# Nanobody mutations against a cyanobacterial dihydroneopterin aldolase

The target is 7,8-dihydroneopterin aldolase from Cyanophyceae, an enzyme of folate biosynthesis.

Target sequence: MDELVVRGIRAYGYTGFFDAEQELGQWFEVDMRVWVDLQPAGTSDQLGDTLDYSQAVQVVQTGIRQSRFRTIERLAADLCDRLFQHFPSLSELELTLRKLAPPIPDFSGDVSLVLRRSRP

The starting binder is a 119-residue nanobody (VHH): QVKLQESGGGLVQPGESLTLSCAVSVRLSDFNDMGWYRQAPGKQREMVASINKNGFKIYLDSVKGRFTVSRDNTKNTVKLQMNSLKPEDTAIYYCNAILETGYGANQYWGQGTQVTVSS

This is the structural model for those sequences.
């Protein structure tokens, strides 16, 4: 099974455990991997035979902007649900969600969650 | 300042249609996401329809095929066409807009307009 990868999906959102995170917000970044059979699209040259990644980016961006969860686990799960809802043919995806400004003293890195889901 | 003003709500019978309109006091083209939320008594506010600045639309599953969101950047309005209305669509409908900047995201709400579908 072939994979399609989209990296660097950024949007500003208010998901966070602390009240200050929900009030001030932060940038989130998402990478996604979907497993699809690309052979029909490679043979037919038809958009209906591939996942429209521009729509996937917009689903994720809108999901981040509209959400105000307490945990990145809940946000990542919600983003997966939105993607499955929008793309009926999508059966499996891996989503990496990064919190780009974690409120951890003296820490200059990021916090990320990798979530793998199959359509229920 | 950014102001959103809804209109078009009212009382209708099942199967009828309504068009909600949201007048926005600034340029619509600046907003990342615009759309409509609704809140029924005793329930949480839920997104009904969303349209981004590229025209990409997202709908709540239960309204898909019945409702259509659109925007007119020239008239600074966002509309929700609601067809085949059902009693479960009864709620206060709120216009919403999100402006993402380099420093944050501002979210703006209208005051709401009541839609009642008689049972």
């Amino acid at each position: 099974m072939d994979e399609l990868v989209v990296r660097g999906i950024r949007a500003y959102g208010y998901t966070g455990f602390f009240d200050a995170e929900q009030e001030l917000g932060q940038w989130f970044e998402v990478d996604m991997r979907v497993w699809v059979d690309l052979q029909p699209a490679g043979t037919s040259d038809q958009l209906g035979d591939t996942l429209d990644y521009s729509q996937a980016v917009q689903v994720v961006q809108t999901g981040i902007r509209q959400s105000r969860f307490r945990t990145i686990e809940r946000l990542a799960a919600d983003l997966c649900d939105r993607l499955f809802q929008h793309f009926p043919s999508l059966s499996e995806l891996e989503l990496t969600l990064r919190k780009l400004a974690p409120p951890i003293p003296d820490f200059s890195g990021d916090v990320s969650l990798v979530l793998r889901r199959s359509r229920p | 300042q950014v102001k959103l003003q809804e209109s078009g709500g009212g009382l209708v019978q099942p199967g009828e249609s309504l068009t909600l309109s949201c007048a926005v006091s600034v340029r619509l083209s600046d907003f990342n996401d615009m759309g409509w939320y609704r809140q029924a008594p005793g329930k949480q506010r839920e997104m009904v329809a969303s349209i981004n600045k590229n025209g990409f639309k997202i709908y709540l599953d239960s309204v898909k095929g019945r409702f259509t969101v659109s925007r007119d950047n020239t008239k600074n309005t966002v509309k929700l066409q609601m067809n085949s209305l059902k009693p479960e669509d009864t709620a206060i409908y709120y216009c919403n807009a999100i402006l993402e900047t380099g420093y944050g995201a501002n979210q703006y709400w209208g005051q709401g307009t009541q839609v009642t579908v008689s049972s």

Residues are numbered sequentially along each chain, without an antibody numbering scheme. The site on the target combines helical residues, including Q55, Q58, V59, T62, R65, Q66, Q85 and H86, with strand residues A11, Y12 and W27 and loop residue Y14. Every target–binder complex here is a model, and every binding outcome is predicted from those models, not measured.

Each round adds mutations to the best binder so far, called the reference. They come in pairs, so an outcome belongs to both together.

## Round 1: T101V+N106Q

T101V+N106Q ranks worse than the starting design, which remains the reference. Both CDR3 residues are peripheral, with T101 grazing target W27 and N106 grazing target Y14. Valine replaces a hydroxyl with a methyl, and glutamine lengthens an amide side chain. The variant cannot be placed reliably on the target, which such faint original contacts do not explain.

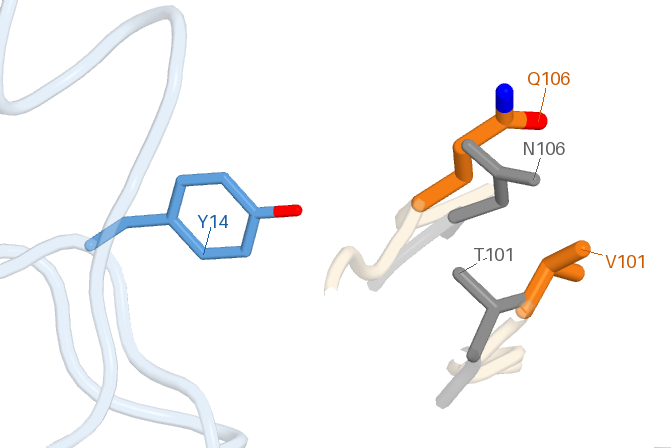
T101V+N106Q near target Y14, with old side chains in gray, new ones in orange and target residues in blue. Each close-up shows one of several predicted models, with close polar atoms joined by dashes; the text follows the consensus of the predictions, so the two can differ.

## Round 2: D33L+F56I

D33L+F56I scores far below the reference and is dropped. In CDR1, D33 forms a salt bridge with target R65 and both hydrogen-bonds to and packs against target T62. In CDR2, F56 rests on target Q55, Q58, V59 and H86. Leucine can make neither of the aspartate's polar bonds, a plausible cost, while isoleucine trades a flat ring for a branched chain. No dependable complex emerges to separate the two effects.

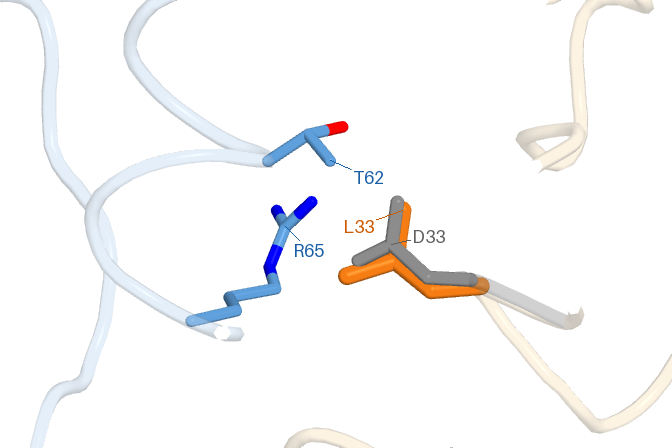
D33L beside target T62 and R65, overlaid on the reference pose.

## Round 3: G102S+G104K

With G102S+G104K the modelled interaction gets stronger, and this variant becomes the reference. G102 only brushes target W27, whereas S102 hydrogen-bonds to it through the binder's backbone. K104, like the glycine before it, makes little contact with target Y12 and Y14. Between them, binder Y103 gains a backbone hydrogen bond to target Y12.

Since the new bonds use the main chain, the benefit may come from loop shape. Glycine is very flexible, and replacing it could help CDR3 settle against the target's strands.

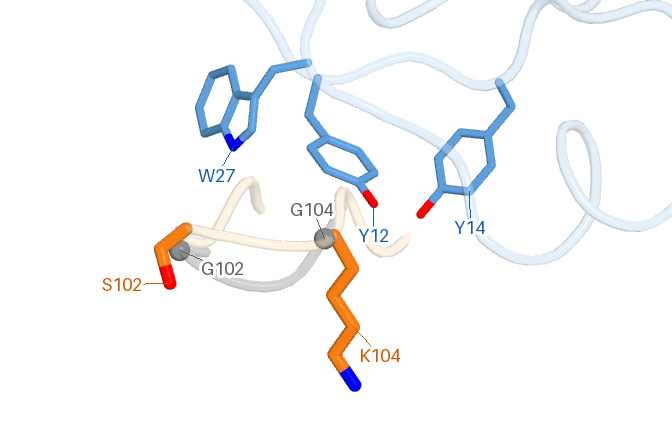
G102S+G104K with target Y12, Y14 and W27.

## Round 4: I98V+Y103S

I98V+Y103S ranks far worse and is not kept. I98 in CDR3 packs against target R65 and Q66, and valine offers one carbon less to cover them. Y103 bonds to target Y12 through its backbone, which serine could also do, although losing the ring might alter the loop. The variant's placement is too uncertain to check either idea.

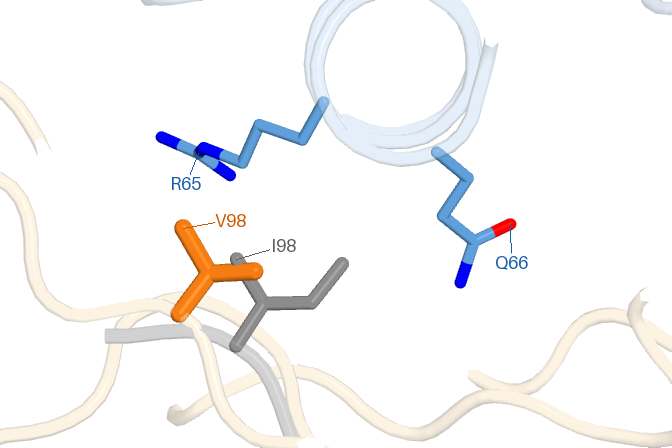
I98V next to target R65 and Q66.

## Round 5: N54I+E100D

The predicted interaction is much weaker with N54I+E100D, so the reference stands. N54 in CDR2 hydrogen-bonds to target Q58, which an isoleucine side chain cannot do. E100 in CDR3 packs against target A11, Y12, W27 and R65, hydrogen-bonds to the Y12 backbone and forms a salt bridge with R65. Aspartate keeps the charge but may be too short to reach both strand and helix. That remains an inference, as the variant has no trustworthy binding arrangement.

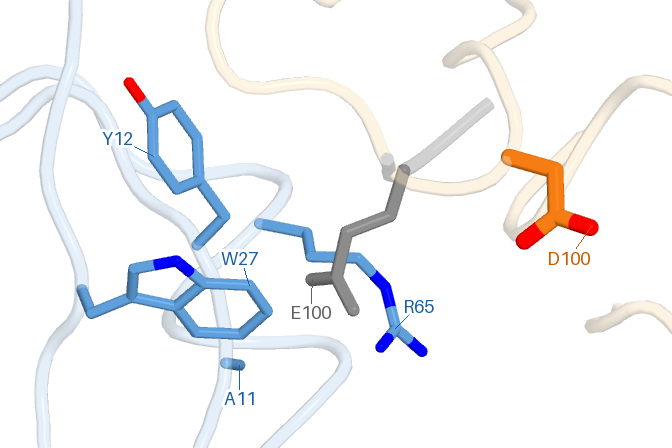
E100D among target A11, Y12, W27 and R65.

## Round 6: D33W+K104R

D33W+K104R is expected to hurt binding badly and is discarded. Tryptophan puts a large, neutral ring where D33 bonds to target T62 and R65. Arginine preserves the positive charge at binder position 104, which hardly meets target Y12 and Y14. D33W is therefore the likelier cause, though the model fails to settle on a complex.

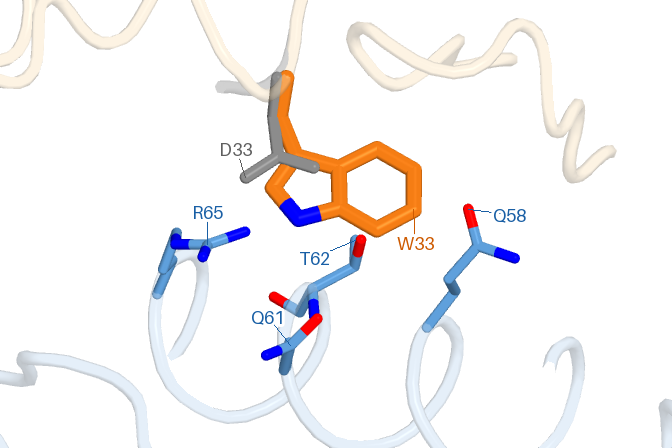
D33W near target Q58, Q61, T62 and R65, superimposed on the reference pose.

## Round 7: D33N+F56Y

D33N+F56Y falls far below the reference in the ranking and is set aside. Asparagine has nearly the shape of aspartate and can still hydrogen-bond, but it cannot form the salt bridge to target R65. Tyrosine adds a hydroxyl to the ring lying on target Q55, Q58, V59 and H86. Neither can be assessed in a reliable complex, but lost charge is common to all three substitutions of D33.

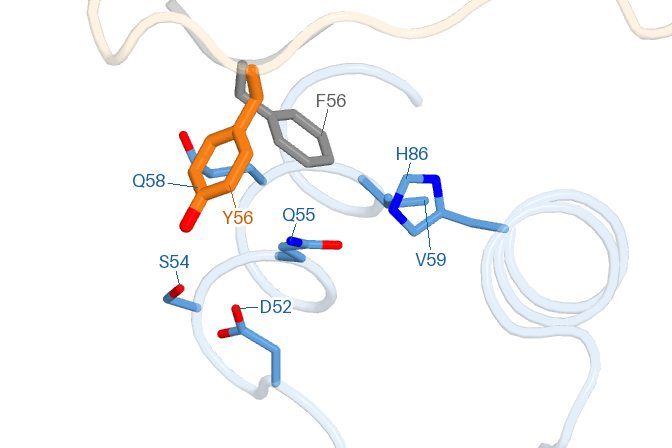
F56Y on the reference pose, with target residues including Q55, Q58, V59 and H86.

## Round 8: F56A+A105T

F56A+A105T makes the modelled interaction far weaker, and the reference is unchanged. Alanine removes the ring that covers target V59 and its neighbours. In CDR3, A105 packs against target Y12 and uses its backbone to hydrogen-bond to target Y14. Threonine branches right beside that backbone and might disturb the fit. With the binder's position unresolved, either mutation could be responsible.

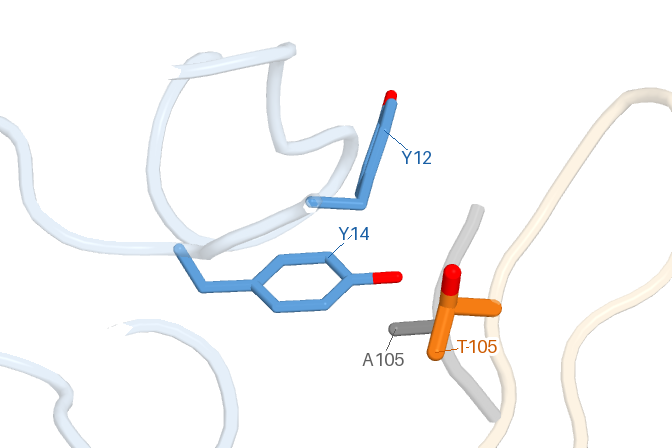
A105T by target Y12 and Y14, laid onto the reference pose.

## Round 9: F56Y+A105T

F56Y+A105T also scores far below the reference and is not carried forward. Binder position 56 keeps an aromatic ring for the target's helical surface this time, yet there is still no credible complex. A105T, beside target Y12 and Y14, is shared with round 8 and so comes under suspicion. F56Y has also appeared in another losing pair, however, so the blame stays open.

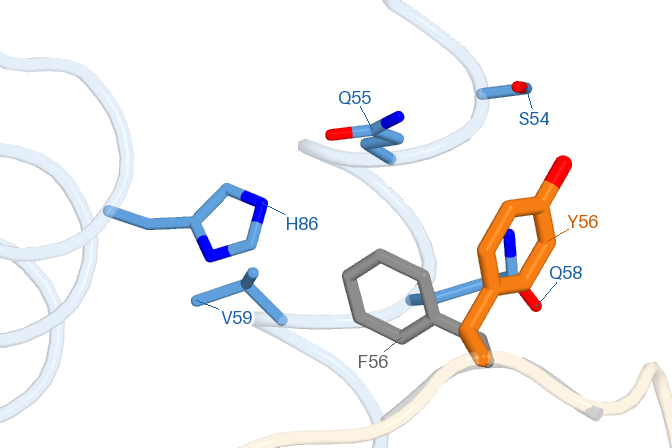
F56Y against target S54, Q55, Q58, V59 and H86, overlaid on the reference pose.

## Round 10: S102K+A105W

The pair S102K+A105W ranks far worse and is rejected. Lysine could in principle keep the backbone bond that S102 makes to target W27, but it adds positive charge close to K104. Tryptophan needs much more room than A105 occupies against target Y12. Crowding is a reasonable guess, although the variant's location on the target is left in doubt.

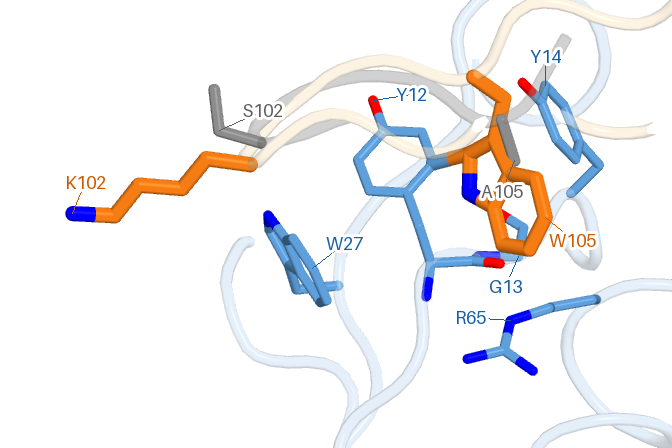
S102K+A105W with target Y12, G13, Y14, W27 and R65.

## Round 11: I98T+E100G

Predicted binding weakens sharply with I98T+E100G, and the reference is retained. Threonine is smaller and more polar than the isoleucine lying against target R65 and Q66. Glycine removes the whole E100 side chain, and with it the means of linking the target's Y12 backbone to R65. No reliable complex is found, perhaps because both mutations withdraw support from R65.

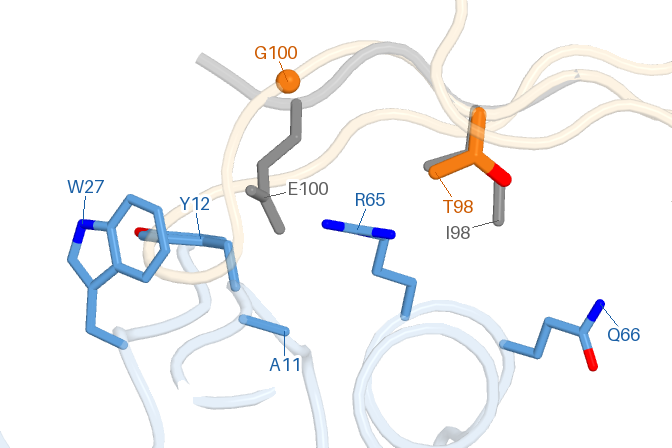
I98T+E100G on the reference pose, with target A11, Y12, W27, R65 and Q66.

## Round 12: F56V+A105S

F56V+A105S scores above the reference and replaces it. V56 still packs against target Q55 and Q58 but gives up the ring's contacts with V59 and H86. Nearby, binder N54 now packs against Q58. S105 keeps the backbone hydrogen bond to target Y14, and its packing shifts from Y12 to Y14.

The ring at binder position 56 is thus dispensable in this combination. Serine may suit position 105 because it adds a polar group with little bulk. Still, the contacts do not show which mutation helps, or why valine fares differently from isoleucine and alanine, which had other partner mutations.

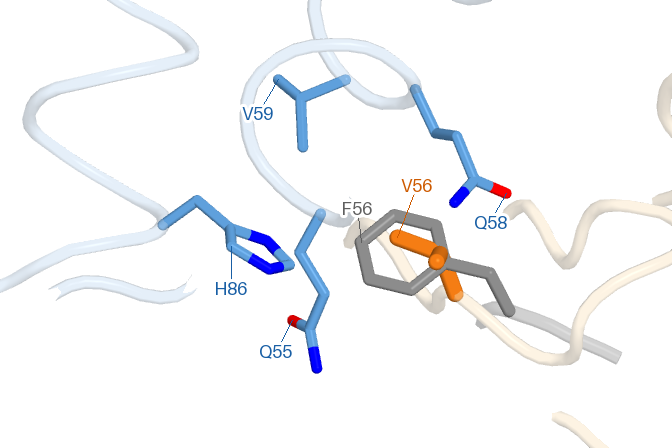
F56V facing target Q55, Q58, V59 and H86.

## Round 13: S102E+Q107H

S102E+Q107H is expected to help binding, and the variant takes over as the reference. E102 maintains the backbone hydrogen bond to target W27, with no new contact for its carboxylate. At the end of CDR3, Q107 scarcely reaches target R65, while H107 hydrogen-bonds to that residue's backbone. Binder S105 also gains a hydrogen bond to the target's Y12 backbone and stops packing against Y14.

The histidine ring may hold a hydrogen-bonding group in a better position than the flexible glutamine does. An indirect contribution from E102 is equally possible.

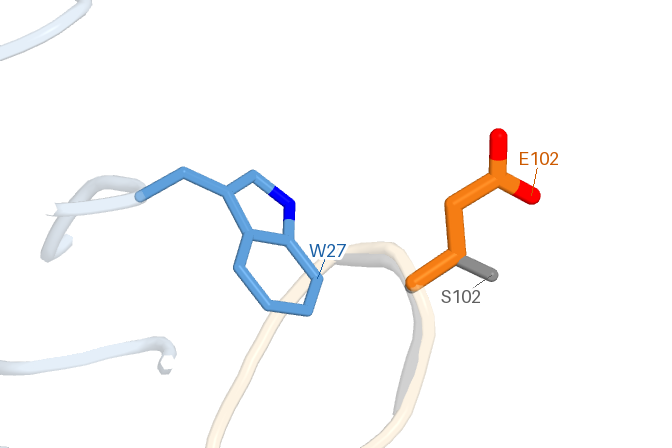
S102E alongside target W27.

## Round 14: I98H+E100F

I98H+E100F ranks far below the reference and is abandoned. Histidine puts a polar ring where I98 packs against target R65 and Q66. Phenylalanine might seem suited to target Y12 and W27, but it can provide neither E100's salt bridge to R65 nor its hydrogen bond to the Y12 backbone. The variant has no convincing placement, consistent with this spot needing more than aromatic packing.

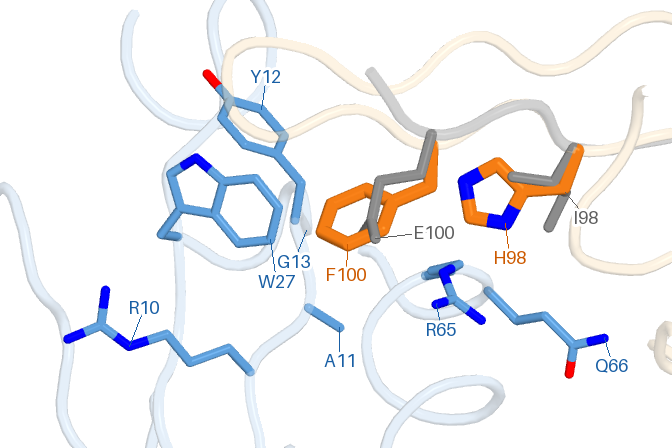
I98H+E100F superimposed on the reference pose, with target residues including Y12, W27, R65 and Q66.

## Round 15: N54Q+S105N

With N54Q+S105N the modelled interaction gets weaker, so neither mutation is kept. Q54 still packs against target Q58 but loses the hydrogen bond, possibly because its amide sits one carbon farther out. N105 preserves serine's hydrogen bonds to target Y12 and Y14 and adds packing against Y14, so a somewhat larger residue can fit here. The visible loss points to N54Q, though it is not tested alone.

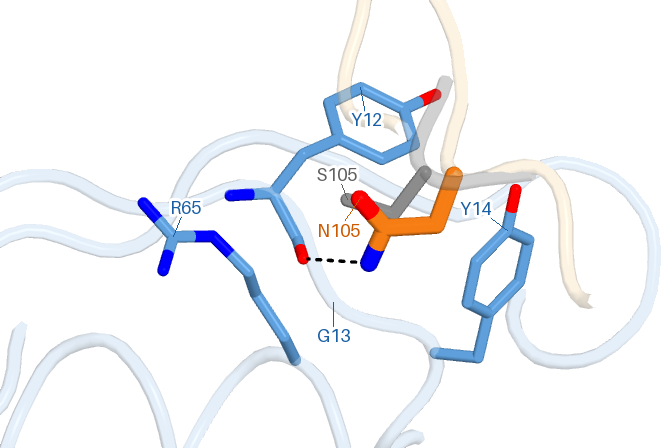
S105N with target Y12, G13, Y14 and R65.

## Round 16: N54Y+Y59F

N54Y+Y59F scores below the reference, which stays in place. Y54 also packs against target Q58 without hydrogen-bonding to it. Binder residue 59, in CDR2, only skims target Q85 with or without its hydroxyl. In the framework, K64 gains packing against Q85 as D61 loses it, and in CDR3, K104 gains packing against target Y12. As in round 15, added packing does not appear to make up for the missing bond to Q58.

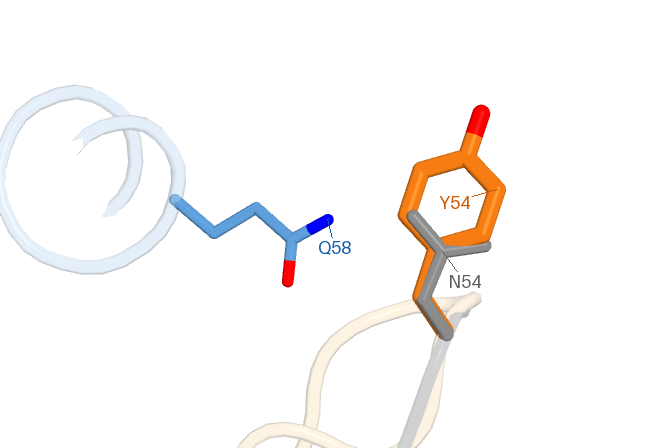
N54Y next to target Q58.

## Round 17: Y59A+I98H

Y59A+I98H is predicted to hurt binding greatly and is left out. Binder Y59 has minimal contact with target Q85, but removing its ring could affect the nanobody's own structure. Histidine again replaces the hydrocarbon surface that I98 presents to target R65 and Q66. The binding arrangement is uncertain even with E100 intact, which adds to the circumstantial case for isoleucine.

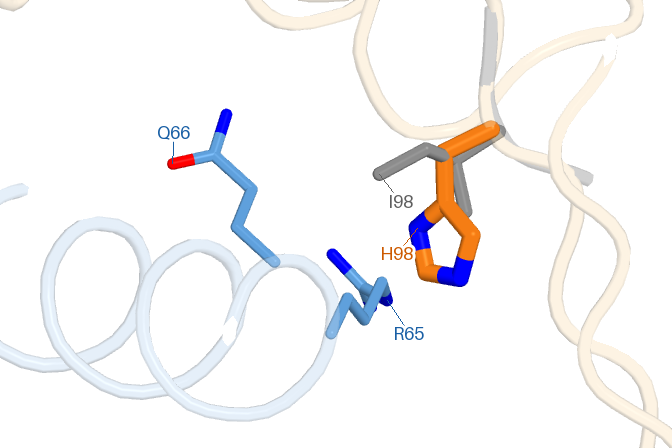
I98H beside target R65 and Q66, laid onto the reference pose.

## The resulting design

The best design is the reference from round 13. It ranks far better than the start, and its interface is modelled with confidence. It carries F56V, G102E (by way of serine), G104K, A105S and Q107H.

Final sequence: QVKLQESGGGLVQPGESLTLSCAVSVRLSDFNDMGWYRQAPGKQREMVASINKNGVKIYLDSVKGRFTVSRDNTKNTVKLQMNSLKPEDTAIYYCNAILETEYKSNHYWGQGTQVTVSS

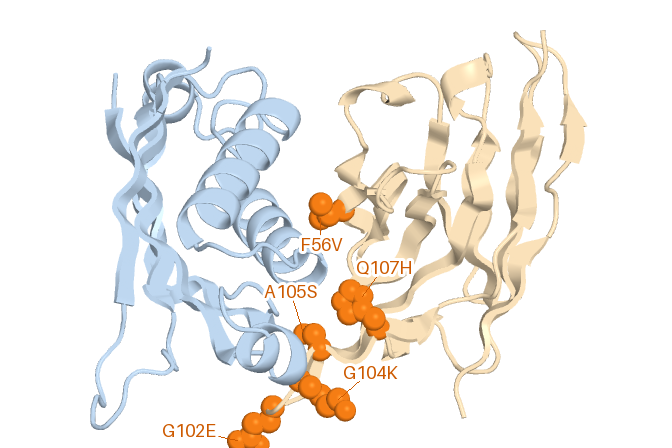
The whole final complex, with the target in pale blue, the binder in pale orange and side chains that differ from the start as orange spheres.

## What this target wants from a binder

The predictions favor acidic residues around target R65. Binder D33 pairs with it while bonding to T62, and E100 pairs with it while reaching the Y12 backbone. Hydrophobic I98 packs against R65 and Q66, and H107 bonds to the R65 backbone. Every variant that alters D33, I98 or E100 ranks far worse, even with conservative substitutions, though each carries a second mutation.

Along target Y12, Y14 and W27, the models favor a CDR3 that offers backbone hydrogen bonds from positions 102, 103 and 105. Side chains in place of the glycines at 102 and 104, and a small polar serine at 105, accompany the gains.

At target Q58, the preferred binder residue 54 is a short hydrogen-bonding asparagine, with valine sufficient for packing at 56. Unchanged binder residues complete the interface: N32 at target R65, S50 at Q66, N52 at Q58, I58 at V59 and T62, and framework D61 and K64 at Q85.

The predictions argue against removing either acidic charge at 33 or 100, shortening E100, replacing I98, or trading N54's hydrogen bond for bulk. Threonine and tryptophan at 105 appear only in far worse pairs and are also best avoided.